# A helical minibinder against a Methyloceanibacter chemotaxis protein

The surface covered by this binder is a long, mostly helical face of a methyl-accepting chemotaxis protein from Methyloceanibacter. Two stretches of the target chain run side by side here, presenting a hydrophobic strip bordered by polar and charged side chains. The binder, a 91-residue miniprotein, lays two helices along it.

Target sequence: MQSIVTTMSDVNQNTQEIAGAVQQQSAATSEISHGVRQAARGTEDVAAHMPDVTKAVDETSQSAGQMLQVSKDLSRHGEQLRHTVENFLRRVAAADALNNAS

Starting binder: GNPPGPPGRRRARRRRRRRRRKLRRIIRKLRRIHDLLDDLGAKISALFARAMSLGTPLNPKIDADYPLIMEQIGIMKNELEQLMAIVAKQL

Predicted complex (target, then binder):
Amino acid sequence: MQSIVTTMSDVNQNTQEIAGAVQQQSAATSEISHGVRQAARGTEDVAAHMPDVTKAVDETSQSAGQMLQVSKDLSRHGEQLRHTVENFLRRVAAADALNNAS
Amino acid sequence: GNPPGPPGRRRARRRRRRRRRKLRRIIRKLRRIHDLLDDLGAKISALFARAMSLGTPLNPKIDADYPLIMEQIGIMKNELEQLMAIVAKQL
Repeated sequence: MQSIVTTMSDVNQNTQEIAGAVQQQSAATSEISHGVRQAARGTEDVAAHMPDVTKAVDETSQSAGQMLQVSKDLSRHGEQLRHTVENFLRRVAAADALNNAS
Repeated sequence: GNPPGPPGRRRARRRRRRRRRKLRRIIRKLRRIHDLLDDLGAKISALFARAMSLGTPLNPKIDADYPLIMEQIGIMKNELEQLMAIVAKQL
């Protein structure tokens, strides 16, 4: 009986310490999720403005050929950035979730 | 007052003003994207630092992605600066 009570007290204390660590990790996960959403929105805003720039440049520029070429490169690099950022954000979120689970 | 100029010259002046307004709008859009990229870079850097401070070895691809993102942002900022310079010469 007495050794069972001591064991249960140790389990309770360890459980409380784990709960505290989970709470801290949960707050960090919320900040990462917020940062991920903001980064995703920033990436979408960049991508959404590229076609408008390309169209406006094509309509009004004396150097339309050069500007169109740079605009196409910018759009391609924007899609590459989007892909890399999405992979980065997914991997950060997954790593954070694994730490919480373990 | 002064009589209005010939109709053809007034139409030409209006077209030039409209073109300059369009070019200035383009510069504002390019500058906005440039600022958004700076903001994105800051957010990615803060997120990466935060993830590292949690004391967990992250997926090695995260360590590879971070410098690639910063490089891609730099390339895009340079392209935006080139576009802004080209548009500014048309003003």

All structures here are predicted, and every change in binding is a computational model's judgment of those structures, with nothing measured. Each variant is made from the best design so far, the incumbent, and compared with it.

## Helix 2 and the connecting loop

The first variant, E79D, is predicted to bind about as well as the starting design. The binder's E79, in helix 2, lies against the target's D73, L74 and H77 and hydrogen-bonds to the histidine. The shorter aspartate keeps that bond and the contact with L74 but withdraws from D73. Relief from a like charge may offset the lost packing, which includes the binder's V87 leaving the target's M67. Glutamate stays.

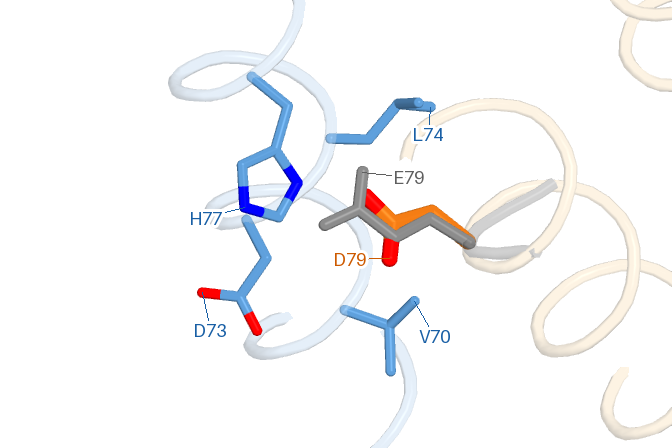
E79D beside the target's V70, D73, L74 and H77, with the old side chain gray, the new one orange and target residues blue, as in all the close-ups. Each close-up shows one of several predicted models, with close polar atoms joined by dashes; some don't hold up in repeat predictions, and the text doesn't count them.

With T56I and K61E together, the modelled interface improves. In the binder's loop, T56 has no stable partner, whereas isoleucine reaches the target's I32, A95, D96 and N99, and the neighboring P57 now meets N99 too. In helix 2, K61 puts a positive charge beside the target's R91; glutamate keeps the packing and turns that repulsion into a salt bridge. Both substitutions make chemical sense, so the credit cannot be divided. The pair enters the incumbent.

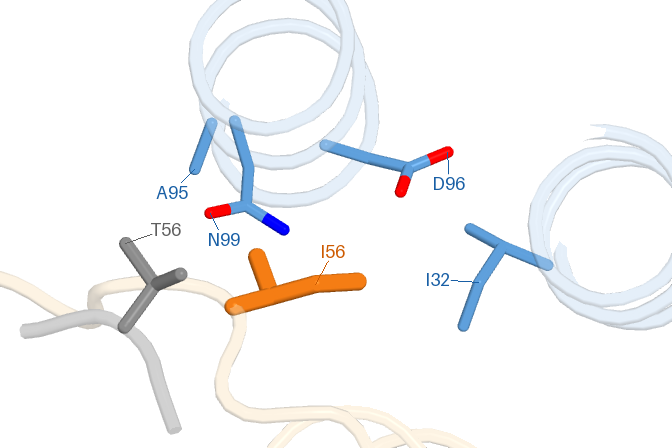
T56I with the target's I32, A95, D96 and N99.

Combining K29I and I86V leaves predicted binding essentially unchanged. On helix 1, K29 only grazes the target's D52 and V53, while isoleucine settles against H49. Near the end of helix 2, the smaller valine holds the target's M67 but lets go of Q66, and elsewhere the binder's L54 loses the target's I32. Gains and losses may simply cancel, and neither substitution is kept.

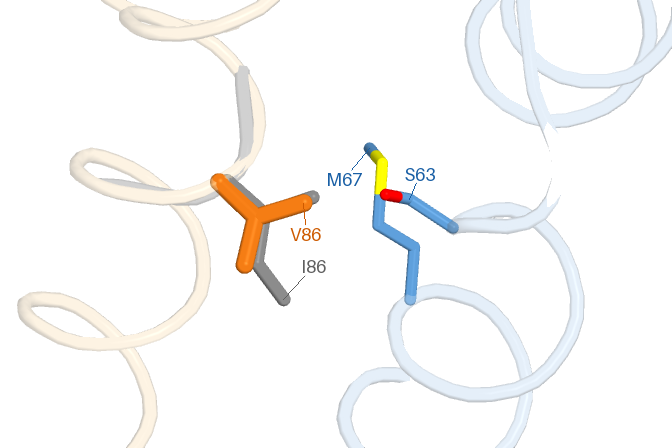
I86V near the target's S63 and M67, with the old binder laid onto the new pose.

The variant carrying I56F and I69Q is predicted to bind far worse. No reliable pose emerges, so there are no new contacts to read. In the incumbent, the binder's I69 rests on the target's T84, V85 and F88, a largely nonpolar patch where an amide would be costly to bury. Phenylalanine could also be too bulky for the loop's site by the target's I32 and A95. Either might be responsible, and both isoleucines remain.

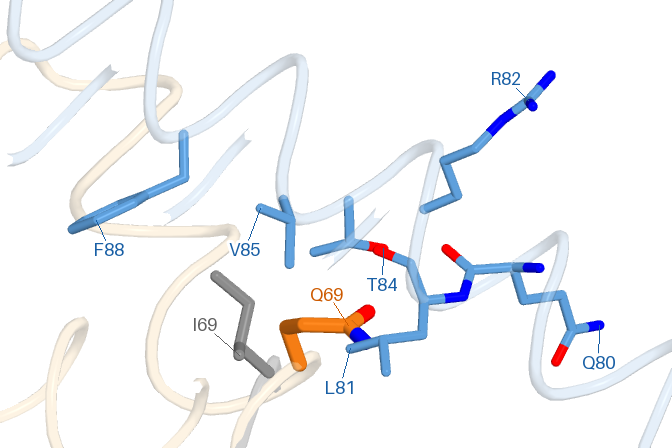
I69Q, laid onto the earlier design's pose, among the target's Q80, L81, R82, T84, V85 and F88.

## Early helix 1 and the target's two histidines

I26Q, on its own, improves the modelled interface. The binder's I26 touches the target's A56 and V57, and glutamine retains only A56, so the immediate contacts do not explain the gain. Later models containing Q26 show it hydrogen-bonding to the backbone of A56, which suggests that a polar group suits this edge of the site. Q26 is carried forward.

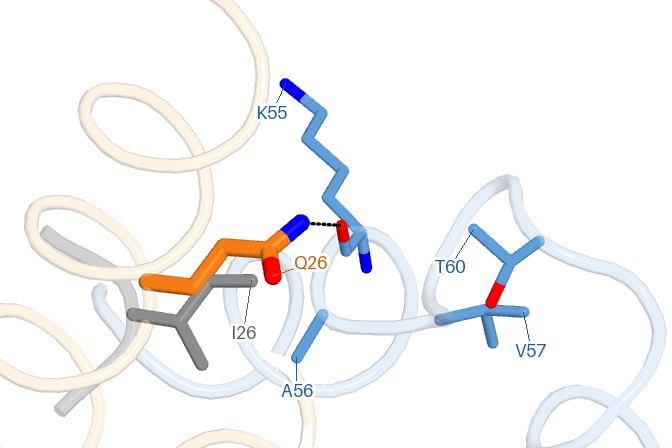
I26Q with the target's K55, A56, V57 and T60.

Predicted binding worsens when R19Q is paired with E79Q. The binder's R19 has no steady contact, and glutamine there merely brushes the target's T60. At binder position 79, glutamine still hydrogen-bonds to the target's H77 and removes the like charge beside D73, but it loses packing against V70 and H77. A neutral amide may be a poorer partner for the histidine than a carboxylate, though R19Q could contribute. The incumbent stands.

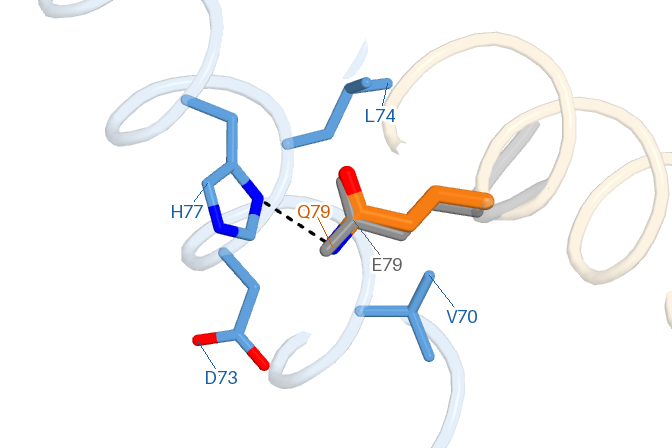
E79Q beside the target's V70, D73, L74 and H77.

The next variant, I33K, is predicted to bind better. In the incumbent, this helix 1 isoleucine touches only the target's H49. Lysine runs its aliphatic stem along H49, M50 and V53, hydrogen-bonds to the H49 backbone and forms a salt bridge with D52. The binder's L37 and L80 also gain contact with the target's M50. Lysine probably fits because the site offers both a greasy floor and an acidic rim, and it joins the incumbent.

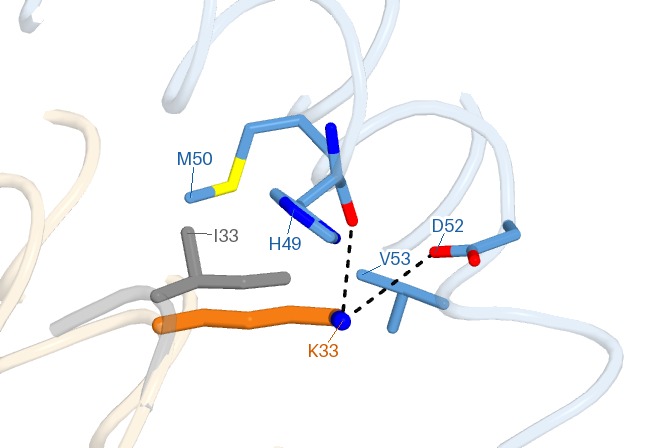
I33K with the target's H49, M50, D52 and V53.

With E79R, the modelled interface deteriorates sharply. Reversing the charge beside the target's D73 looks attractive on paper, yet arginine makes no salt bridge. It touches only V70 and L74, giving up both the packing and the hydrogen bond to H77. Since aspartate keeps that bond and is tolerated, engaging the histidine seems to matter more than avoiding D73. The binder keeps E79.

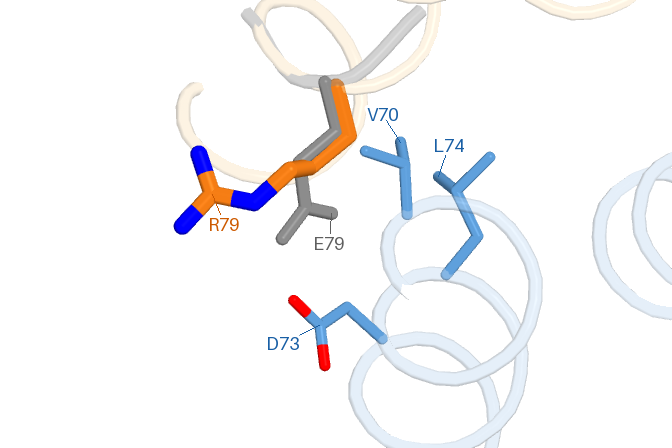
E79R near the target's V70, D73 and L74, with the old binder laid onto the new pose.

## The ends of helix 2 and the hydrophobic strip

P60A together with I86L is predicted to bind better. Neither proline nor alanine at binder position 60 makes steady contact, and leucine at 86 meets the same target residues as isoleucine, Q66 and M67. The contacts therefore offer no explanation. Alanine and leucine both favor helical structure, so a better-formed helix 2 is one possibility. The two pass into the incumbent together.

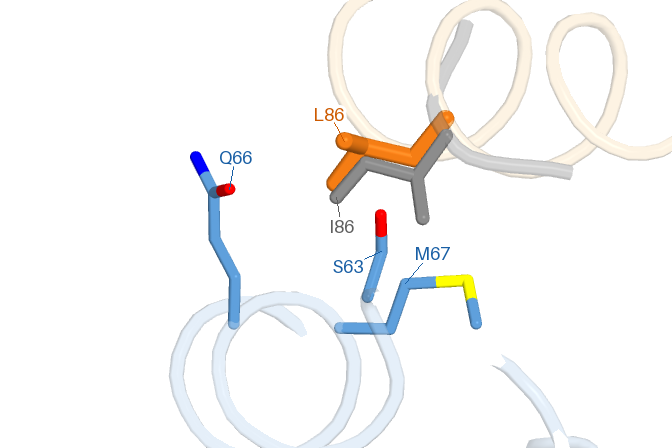
I86L with the target's S63, Q66 and M67.

For L47V with I69R, predicted binding is much worse, and the binder cannot be placed with confidence. The incumbent's L47 reaches from helix 1 to the target's I32, G35, V36 and V92, and valine may be too short to fill that space. Arginine at binder position 69 would bring a charge onto the target's V85 and F88. This again implicates I69 without isolating it, and the variant is dropped.

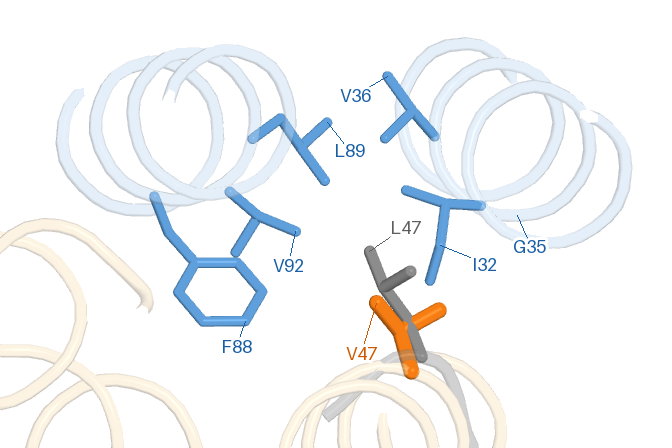
L47V, laid onto the earlier design's pose, among the target's I32, G35, V36, F88, L89 and V92.

The modelled interface deteriorates with K22E and L80F. Binder position 22 has no steady contact with either side chain, and phenylalanine at 80 touches the target's L74 just as leucine does. The losses appear along helix 1: Q26 gives up its bond to the target's A56, K33 leaves the target's M50, and L36 leaves the target's D45. The larger ring may nudge that helix aside, although the charge reversal cannot be excluded. Neither is retained.

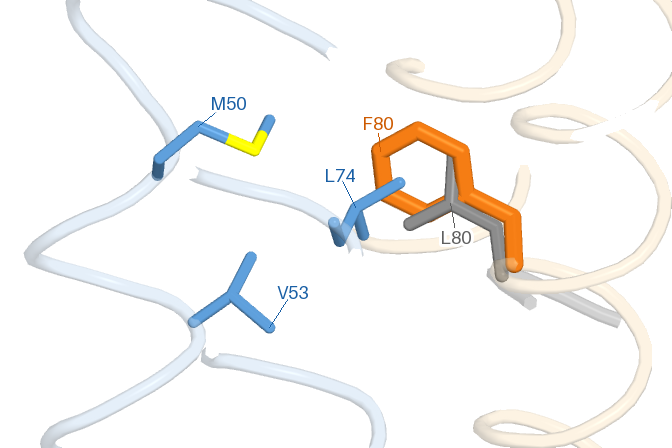
L80F with the target's M50, V53 and L74.

F48Y makes no appreciable difference to predicted binding. Either ring on helix 1 lies against the target's F88, and the added hydroxyl finds no partner on the target. The binder's L54 loses contact with the target's A28, apparently at little cost. The incumbent keeps phenylalanine.

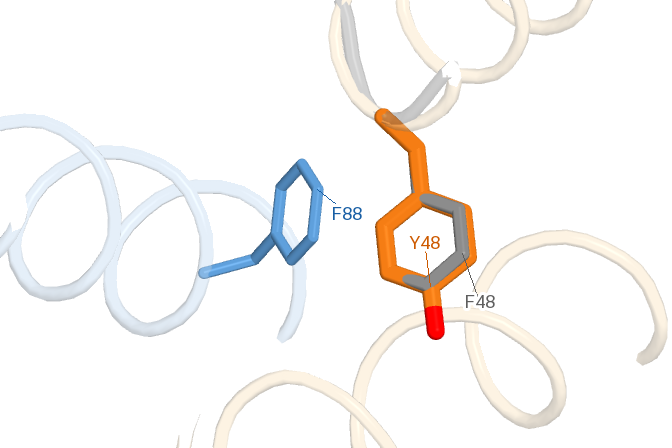
F48Y against the target's F88.

The single substitution L80G is predicted to bind worse. Glycine gives up the contact with the target's L74, and the pose shifts. The binder's Q26, L30 and K33 lose interactions with the target's A56, V53 and H49, respectively. New contacts, from the binder's L47 to the target's F88 and from its Q90 to the target's S63, do not compensate. Leucine probably helps seat both helices, whereas glycine leaves a gap and favors helix poorly. L80 stays.

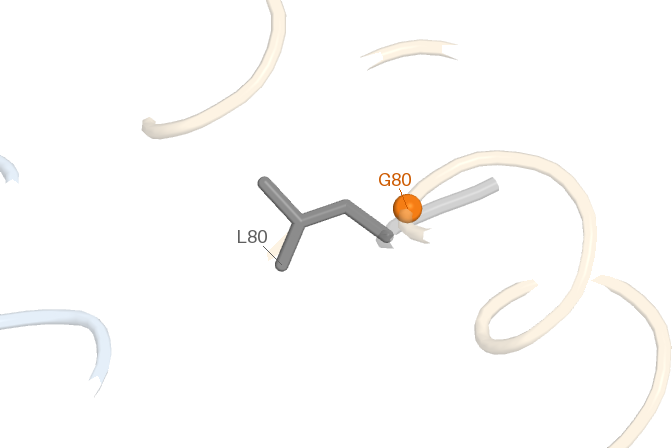
L80G, with the old binder laid onto the new pose and no target residue close enough to draw.

## The middle of helix 2

L68F also makes the modelled interface deteriorate. Both side chains touch the target's T84, but with the ring present the binder's Q72 loses its hydrogen bond to that threonine. The binder's I75 and L40 also leave the target's H77 and L81. Although the binder's R50 and Y66 pick up the target's I32 and F88, the extra bulk seems to disturb more than it adds. Leucine is kept.

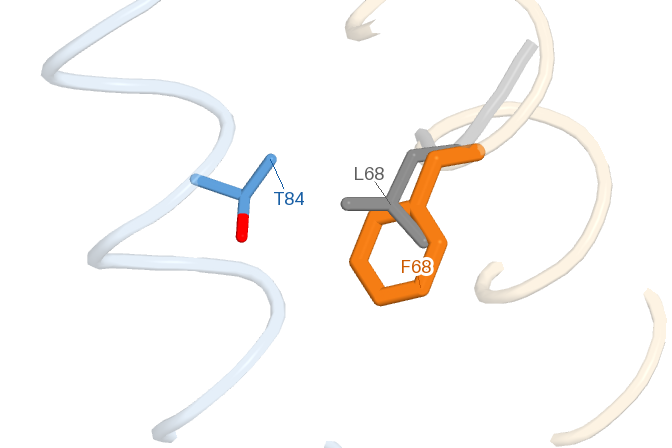
L68F beside the target's T84.

Predicted binding holds steady with N78A. Neither asparagine nor alanine at this helix 2 position makes lasting contact with the target, which fits the indifferent result. The incumbent is unchanged.

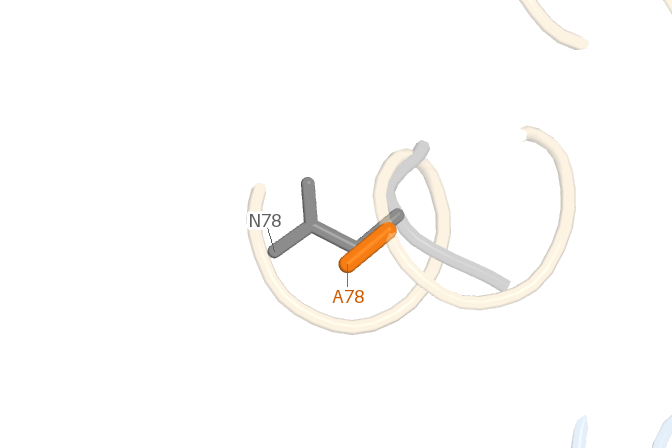
N78A, with no target residue near enough to be shown.

Q72K and I75F together are predicted to bind far worse. The binder's Q72 rests on the target's L81 and hydrogen-bonds to T84; lysine keeps L81 but bonds to Q80 instead. The binder's I75 lies against the target's H77, while phenylalanine finds no stable contact. The binder's L40, L68 and E79 also lose packing on the target's L81, T84 and H77. The central interface appears to loosen, with neither substitution separately to blame, and both are discarded.

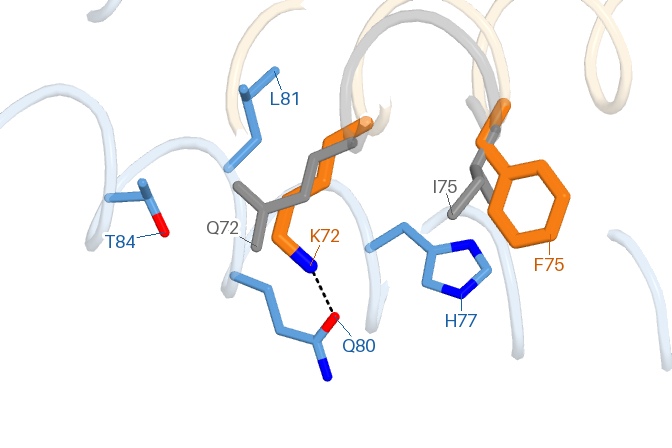
Q72K and I75F with the target's H77, Q80, L81 and T84.

## Along helix 1

The modelled interface deteriorates when Q26I accompanies K43E. Isoleucine cannot make the binder's side-chain hydrogen bond to the target's A56 backbone, consistent with the earlier preference for glutamine. The binder's K43 lies along the target's Q38 and A39, but glutamate holds neither. In between, the binder's L36 leaves the target's D45 and H49, and its L37 leaves the target's M50. A new contact from the binder's Q82 to the target's V70 does not make up for this, and the incumbent remains.

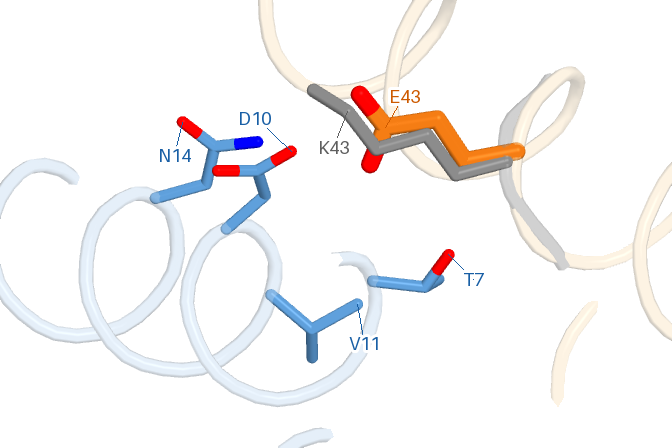
K43E with the target's T7, D10, V11 and N14, the old binder laid onto the new pose.

L47W with I69Q is predicted to bind much worse. Tryptophan keeps the target's I32 and V92, adds Q25, A28 and F88, and hydrogen-bonds to T29, but leaves G35 and V36. Glutamine at binder position 69 keeps the target's V85 and F88 and loses T84. The pose shifts, with the binder's Q26, L30 and K33 sliding to new partners. An oversized ring or an amide on the nonpolar patch could each upset the fit, so the variant is set aside.

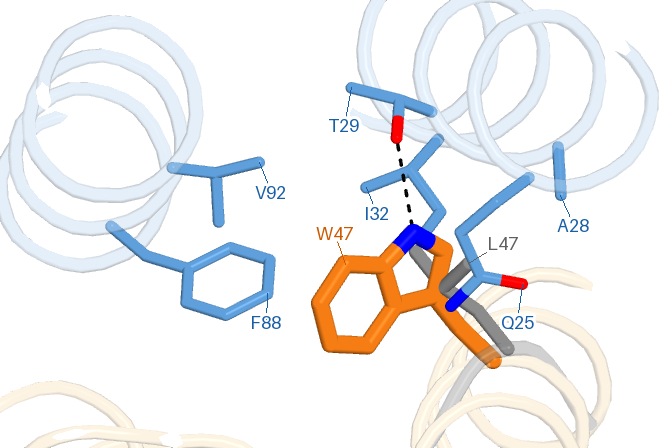
L47W with the target's Q25, A28, T29, I32, F88 and V92, the old binder laid onto the new pose.

## The whole interface

The best design overall carries I26Q, I33K, T56I, P60A, K61E and I86L. It is predicted to bind far better than the start, and its interface is modelled with confidence.

Final binder: GNPPGPPGRRRARRRRRRRRRKLRRQIRKLRRKHDLLDDLGAKISALFARAMSLGIPLNAEIDADYPLIMEQIGIMKNELEQLMALVAKQL

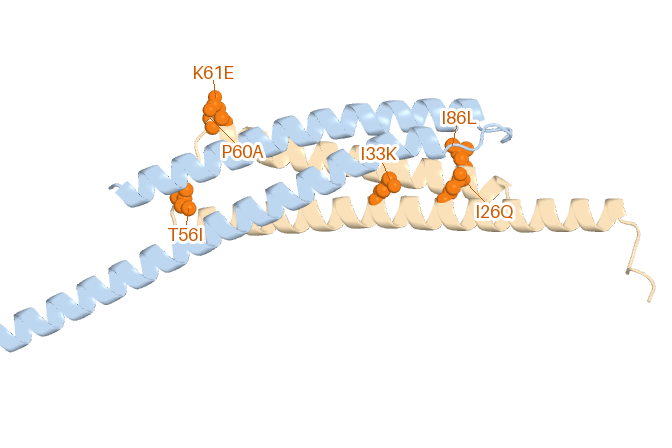
The final complex, with the target pale blue, the binder pale orange and side chains that differ from the start as orange spheres.

The predictions favor medium-sized aliphatic side chains along the target's hydrophobic strip: the binder's L47 by I32 and V36, its I69 on V85 and F88, and its L80 on L74. Every variant altering these positions fares worse, though only L80 is changed alone. Isoleucine at 56 and leucine at 86 extend the cover, each adopted as part of a pair, and position 48 accepts phenylalanine or tyrosine.

At the margins, the models favor specific polar partners: Q26 for the target's A56 backbone, K33 for its D52, Q72 for its T84, an acid at 79 for its H77, and probably E61 for its R91. They argue against arginine at 79, glycine at 80 and phenylalanine at 68. More tentatively, they discourage polar side chains at 69, glutamate at 43, and large rings in place of the binder's other aliphatic contacts.